# Side-chain preferences of a minibinder against an ADF-H domain protein

A binder at this site must cover nonpolar side chains that lie among charged ones, and taking water away from a charge is costly unless a partner replaces it. The target was an ADF-H domain-containing protein from Neoptera, and the binder a 64-residue minibinder. All structures and binding effects reported here were computed, and none was measured.

Target sequence: MSSHNVNVCDITDDVKEVLKKFRFQKHTTNSALILKVNREKQTLEVDEELENVELEDLQDTLPSHQPRFIVYSYKLEHDDGRVSFPMCFIFYTPRDAHMELQVMYAGTQRALAAAVGAPRLLEVREIDELTADWLQEKLKK

Starting binder: QRVRRRGARDERRREEEELPPNGHETAAEMMALFRRILAKRGGQMSRRDILELYLLLLRLLAEQ

The two are predicted to dock like this:
Amino acid sequence: MSSHNVNVCDITDDVKEVLKKFRFQKHTTNSALILKVNREKQTLEVDEELENVELEDLQDTLPSHQPRFIVYSYKLEHDDGRVSFPMCFIFYTPRDAHMELQVMYAGTQRALAAAVGAPRLLEVREIDELTADWLQEKLKK
Amino acid sequence: QRVRRRGARDERRREEEELPPNGHETAAEMMALFRRILAKRGGQMSRRDILELYLLLLRLLAEQ
Repeated sequence: MSSHNVNVCDITDDVKEVLKKFRFQKHTTNSALILKVNREKQTLEVDEELENVELEDLQDTLPSHQPRFIVYSYKLEHDDGRVSFPMCFIFYTPRDAHMELQVMYAGTQRALAAAVGAPRLLEVREIDELTADWLQEKLKK
Repeated sequence: QRVRRRGARDERRREEEELPPNGHETAAEMMALFRRILAKRGGQMSRRDILELYLLLLRLLAEQ
């Protein structure tokens, strides 16, 4: 009996190494690592690495009709003046994306969550929901 | 603000030409996609994994 998180798309060792590097490096700004599906190879690949980028700015960068996975180092200023950088794992999947892409991304999200040690990814179905206010609400719960 | 961006116009055009926005998929198209995924990955999937994939496809079809 196997409880393997079967991946519709493979997460290759080189992508796992980029994920590890991004997750454990010292971030000083809001930063994003964006992953995309390569449909032909059925693998994940790095799309972009961005520094000093707000979630609202990502709305202009992300494709309007294709999903993406976003690993976001969020610069969080606490009430006492401390600054921390919680790592947020976001699955952007617009409702009108092509069904094959929606399946390939959604069918890969559990394996990606496991690879980064998260129970699940934060889902965004509409691009205009991707905001700092939205993320702050999600971090409270 | 130091933001690095890819050429958004070129990427958007490629995406639109390769896989246009979803219109309406039929059950037959859904089953064809299911078979293609299983042909490539099915030997690595448990029965539960296969069921989960099938339910995902049904959910997405129902959302249209």

Each design carried one binder mutation and was compared with the parent, the best design up to that point.

Design 1. Glu15Tyr replaced a residue in the binder's first helix that had no stable contact with the target. Taken on its own, the mutation was predicted to be binding-neutral. The tyrosine found no partner either, which probably explains why exchanging a charge for a ring mattered little.

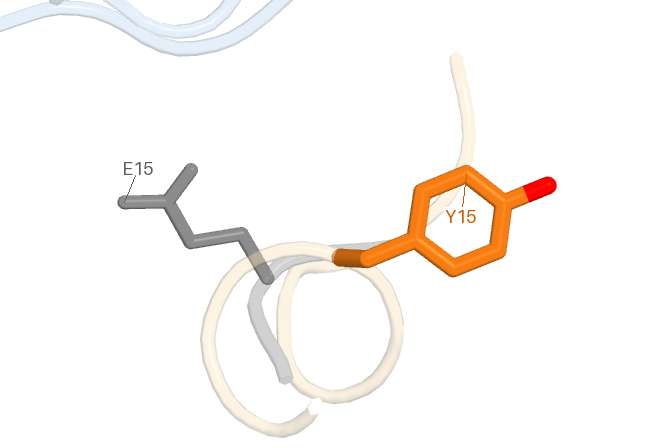
Glu15Tyr, with the old side chain in gray overlaid on the new in orange; target residues, blue in other close-ups, are too distant to be drawn. In every panel, a dashed line is a polar contact in that particular model; only those that persist from model to model count as bonds in the text.

Design 2. Leu60Trp enlarged a third-helix residue that rested against target Gln102 and Val103. Next to the parent, the variant was predicted to bind worse. Its pose could not be assigned reliably, but the indole may have been too bulky for a space that suited leucine.

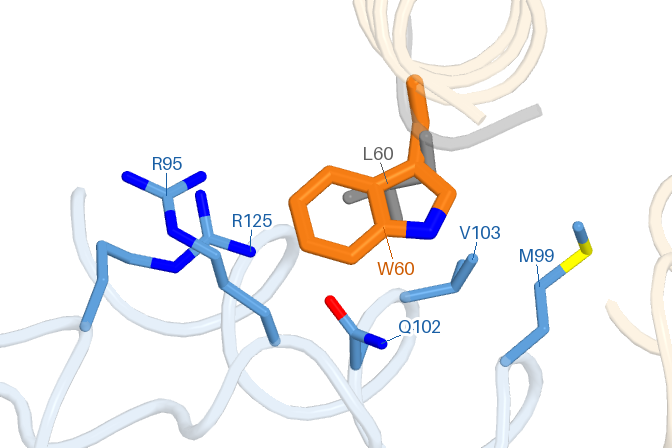
Leu60Trp overlaid on the parent's pose, with target Met99, Gln102 and Val103.

Design 3. Leu19Phe altered a loop residue lying against target His98 and Leu101. The mutation appeared inconsequential for predicted binding. Phenylalanine kept both contacts and reached target Arg39. The pose shifted, giving binder Arg12 salt bridges to target Asp47 and Glu48, perhaps offset by its approach to target Arg68 and a lost hydrogen bond from binder Lys40.

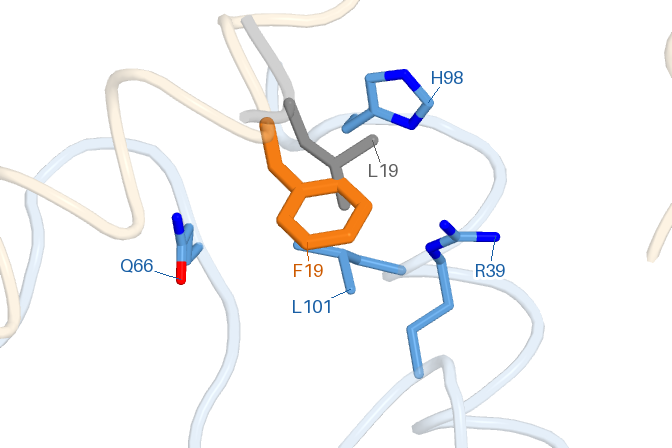
Leu19Phe with target Arg39, His98 and Leu101.

Design 4. Arg6Lys changed a loop residue that only grazed target Val46, Asp47 and Glu48. Under this mutation, the modelled interface became neither stronger nor weaker. Lysine held no lasting contact, suggesting that the arginine's glancing ones had contributed little.

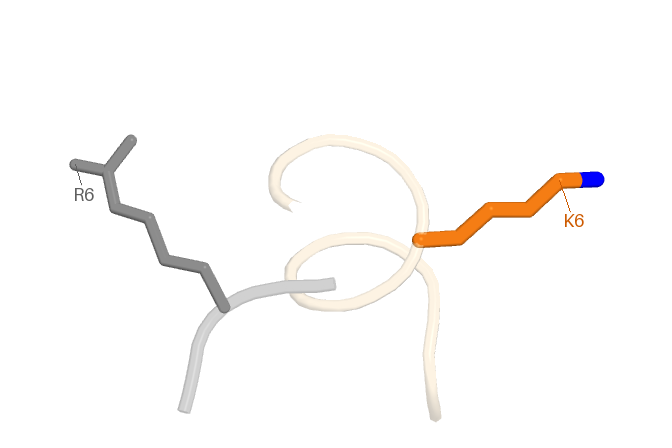
Arg6Lys, with the parent overlaid on the new pose and no target residue near enough to draw.

Design 5. Pro21Leu replaced a loop proline that touched target His65. When it was introduced, the predicted stability of the complex was no different. Leucine met the same histidine, so either nonpolar side chain seemed adequate.

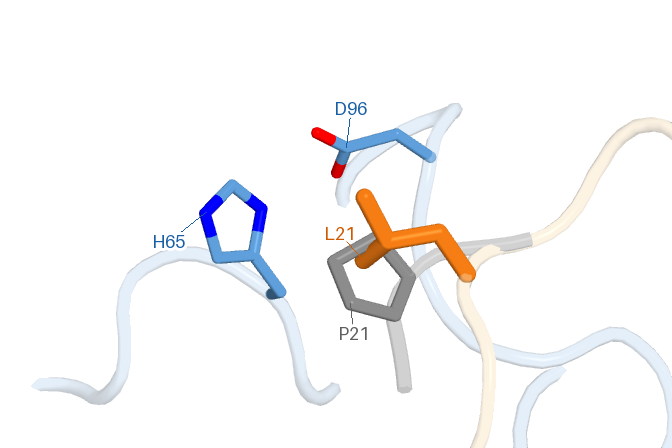
Pro21Leu with target His65 and Asp96.

Design 6. Glu11Tyr concerned a first-helix residue without a regular target partner. It did not change predicted binding. Tyrosine lay against target Lys36 and hydrogen-bonded to it, while binder Lys40 lost its bond to the backbone of target Glu40. The new contact may have been too peripheral to matter.

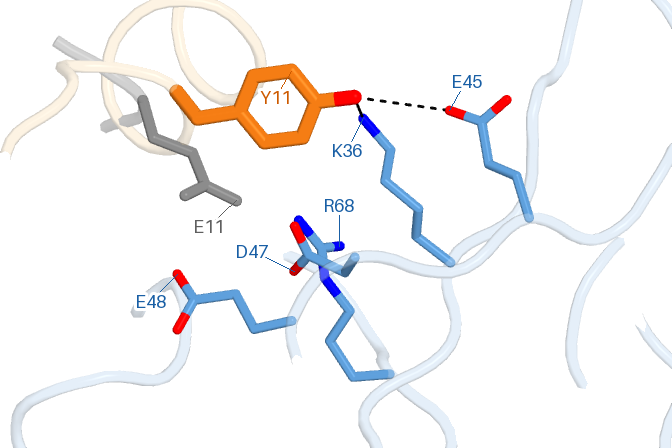
Glu11Tyr with target Lys36, Glu45 and Asp47.

Design 7. Arg2Lys altered the binder's N-terminal strand, where arginine brushed target Glu51 and Asn52. By itself, the mutation appeared neutral for computed binding. Lysine formed no persistent contact, but it kept the charge, and there was probably little to lose.

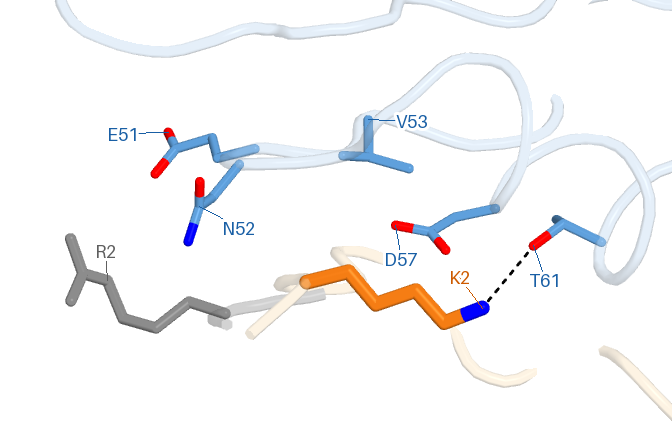
Arg2Lys with target Glu51, Asn52 and Val53.

Design 8. Glu11Leu put an aliphatic side chain in place of the unengaged first-helix glutamate. Compared with the parent, the variant was predicted to bind equally well. Leucine only skimmed target Thr61. Together with the tyrosine result, this suggested a position indifferent to side-chain chemistry.

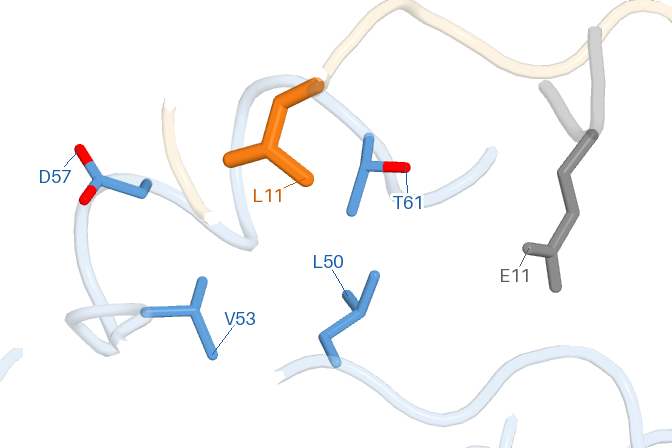
Glu11Leu, with the parent overlaid on the new pose, near target Leu50, Val53 and Thr61.

Design 9. Leu57Met changed a third-helix residue in contact with target Val103. The mutation appeared beneficial to predicted binding and was carried forward. Methionine kept that contact, while binder Leu56 lost its own with the same valine and binder Leu19 reached target Arg39. The flexible, unbranched chain may have fitted the valine better, although the contacts alone did not establish this.

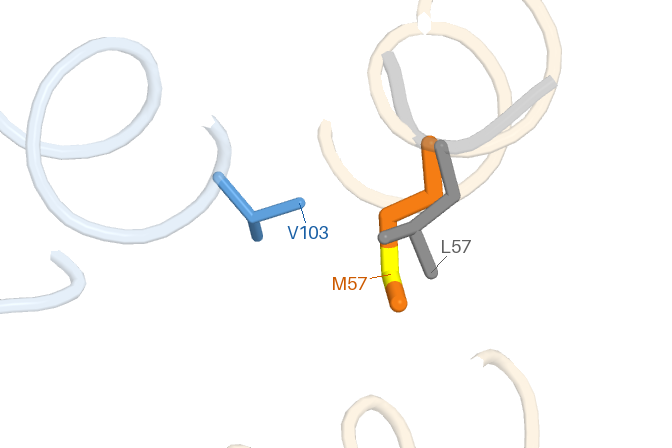
Leu57Met with target Val103.

Design 10. Arg41Asn shortened a second-helix residue that formed a salt bridge with target Asp10, hydrogen-bonded to the backbone of target Asn7 and lay against target Val8. With this mutation, the modelled interface became weaker. No dependable pose emerged, but asparagine lacks the charge, and probably the reach, that those interactions required.

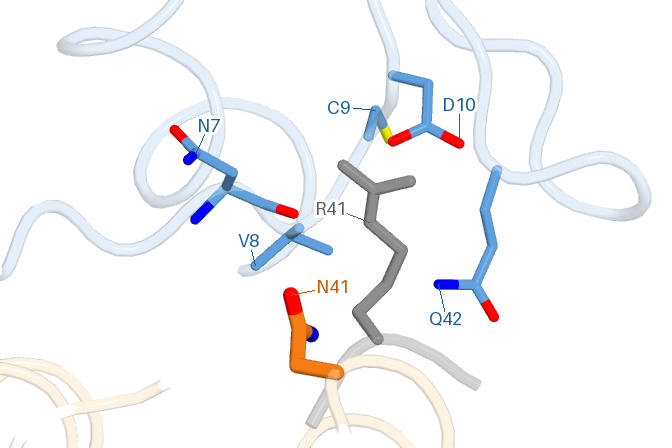
Arg41Asn with target Asn7, Val8 and Asp10.

Design 11. Leu33Lys placed a charge in the second helix, where leucine had nestled against target Glu100 and Val103. When it was introduced, the complex was predicted to be far weaker. The resulting pose was uncertain. Burying an ammonium group beside the valine plausibly cost more than any pairing with the glutamate could repay.

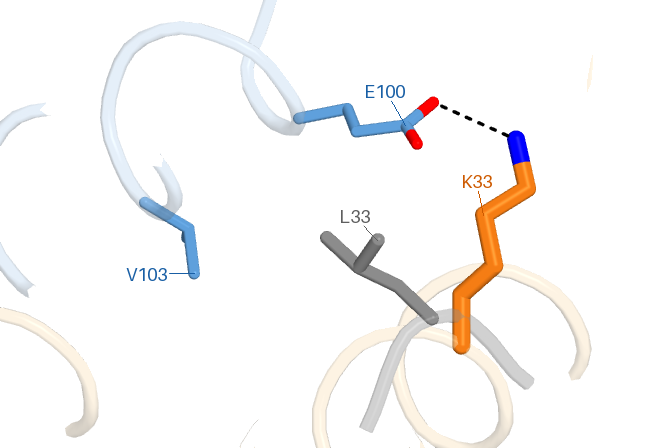
Leu33Lys with target Glu100 and Val103.

Design 12. Arg59Gln removed the charge from a third-helix position with no sustained target contact. It helped predicted binding and joined Leu57Met in the parent. Glutamine was equally unengaged, but binder Gln1 and Val3 gained backbone hydrogen bonds to target Glu51 and Glu49, respectively, while binder Asn22 and Lys40 each lost a contact. The strand pairing may account for the gain, though its link to this distant mutation was unexplained.

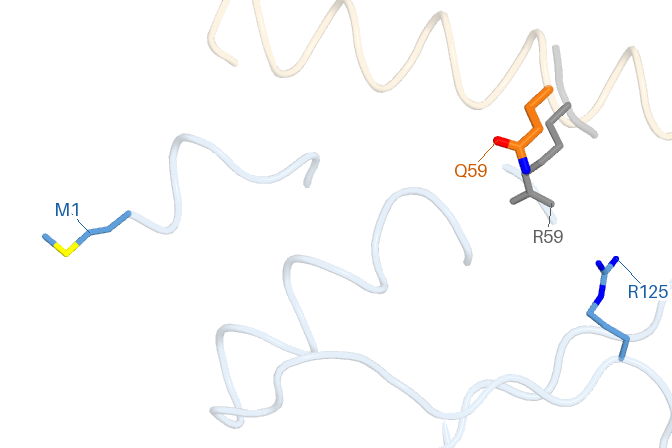
Arg59Gln with target Met1 and Arg125.

Design 13. Arg36Met replaced a second-helix arginine that formed a salt bridge with target Glu100 while sitting near target Arg39. Taken on its own, the mutation was predicted to disfavor binding strongly. Methionine made no stable contact, and binder Gln1 lost its backbone pairing. The salt bridge was apparently worth much more than relief from the neighboring positive charge.

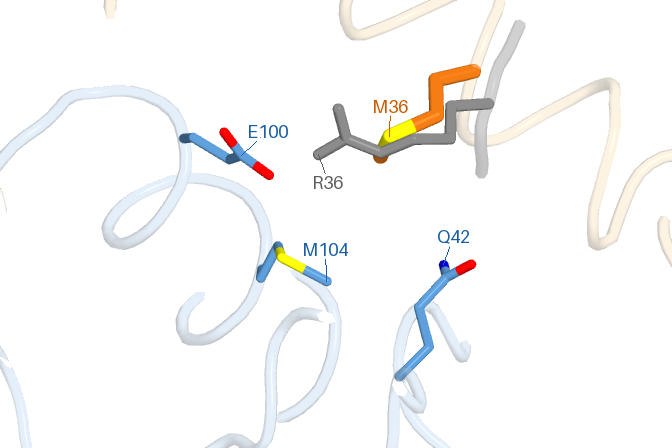
Arg36Met with target Gln42, Glu100 and Met104.

Design 14. Gln1Met changed the first strand residue, whose backbone paired with that of target Glu51. Relative to the parent, the variant was expected to bind worse. Methionine merely brushed target Asn52, and binder Glu15 traded its salt bridge with target Arg39 for one with Lys36. Loss of the backbone pairing was a likely cause, although the side chain's influence on it would be indirect.

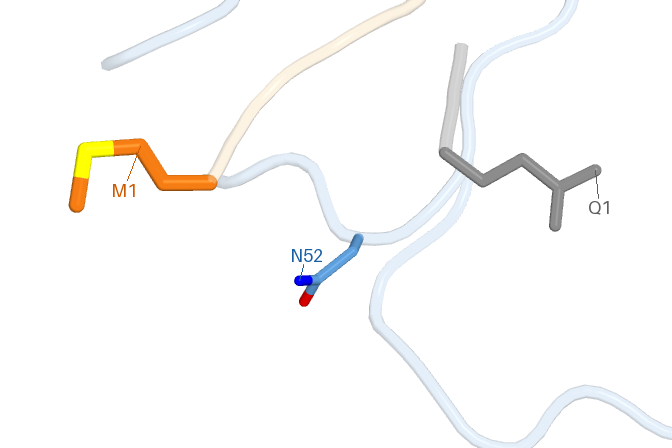
Gln1Met, with the parent overlaid on the new pose, near target Asn52.

Design 15. Arg12Asn shortened a first-helix residue that, in this parent, formed a salt bridge with target Asp47, hydrogen-bonded with target Thr61 and Gln66, and touched target Pro63, close to target Arg68. The mutation appeared detrimental to computed binding. Asparagine kept none of these contacts, the pose shifted and the binder strand paired in a different register. The arginine had probably helped to anchor this end of the binder.

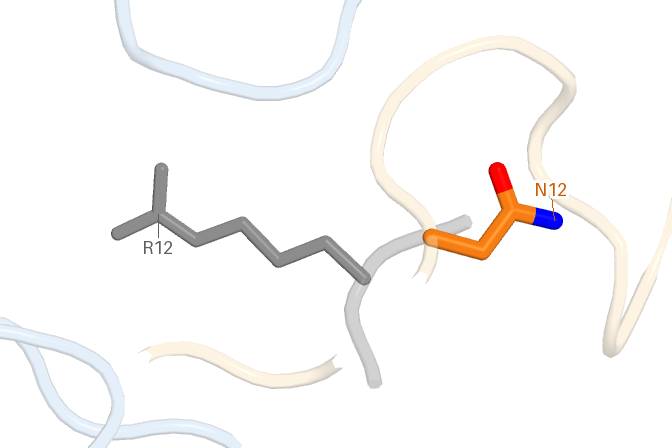
Arg12Asn, with the parent overlaid on the new pose and no target residue near enough to draw.

Design 16. Arg5Val replaced a loop arginine that paired with target Glu45 and hydrogen-bonded to the backbone of target Val46, near target Lys36. Under this mutation, the predicted interface became weaker. Valine only grazed target Asp47, Glu48 and Glu49, and binder Gln1 and Val3 lost their backbone bonds. A short nonpolar side chain seemed poorly suited to this acidic stretch.

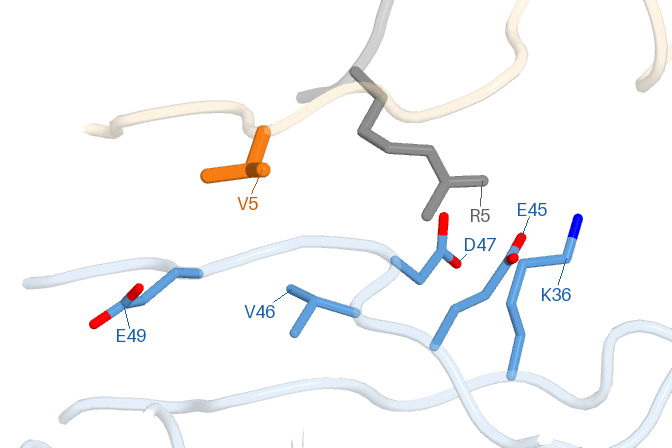
Arg5Val with target Lys36, Glu45, Val46, Asp47 and Glu49.

Design 17. Ser46Thr added a methyl group to a loop residue with no consistent target contact. When it was introduced, the modelled complex was weaker. Threonine lightly touched target His4, the pose shifted and binder Gln1 and Val3 lost their pairing. Branching may have altered the loop's shape, but the local contacts did not explain the result.

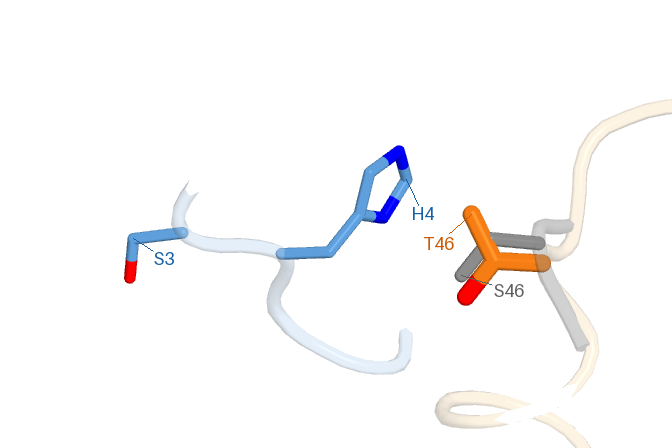
Ser46Thr with target Ser3 and His4.

Design 18. Glu25Met concerned a loop glutamate that hydrogen-bonded to target His98 and lay against it and Met99, close to the like charge of target Glu100. It greatly helped predicted binding and was retained. Methionine fitted against all three residues, while binder Met30 gained contact with target Val103, and binder Leu53 with target Val6 and Val8. Removing repulsion and adding nonpolar surface probably let the helices settle more closely.

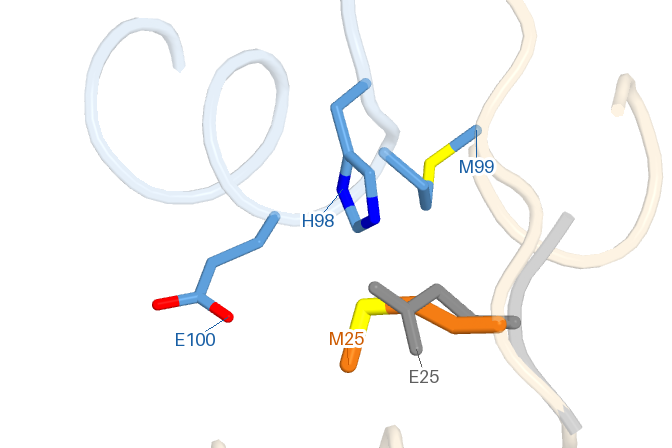
Glu25Met with target His98, Met99 and Glu100.

The best design combined Leu57Met, Arg59Gln and Glu25Met, and was predicted to bind far better than the starting binder, with a confidently modelled interface.

Final binder: QRVRRRGARDERRREEEELPPNGHMTAAEMMALFRRILAKRGGQMSRRDILELYLLMLQLLAEQ

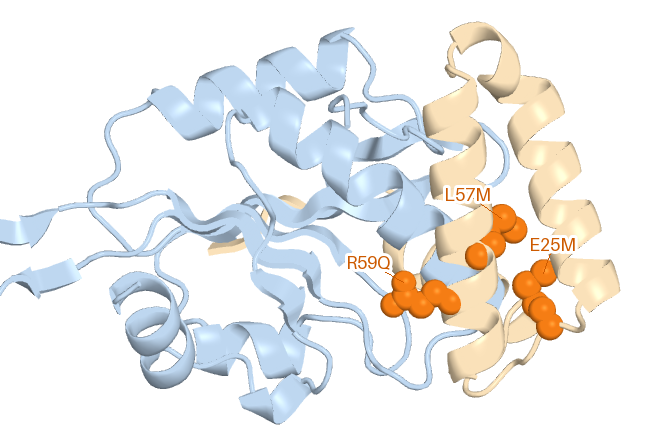
The final complex, with the target in pale blue, the binder in pale orange and side chains that differ from the start as orange spheres.

Overall, the predictions favored aliphatic side chains against the target helix bearing Met99 and Val103: methionine at binder positions 25 and 57, and leucine at 33 and 60. Around that patch they favored long, positive side chains, with binder Arg36 paired to target Glu100, Arg41 to target Asp10, Arg5 to target Glu45, and Arg12 to target Asp47 and Glu48. They also favored binder Gln1, Ser46 and Gln59, which accompanied backbone pairing of the binder strand with target Glu49 and Glu51.

Binder positions 2, 6, 11, 15, 19 and 21 tolerated the mutations tried in the starting design. The predictions argued against a charge at binder position 33, a bulky ring at 60, an acid at 25 beside target Glu100, and neutral replacements for the arginines at 5, 12, 36 and 41.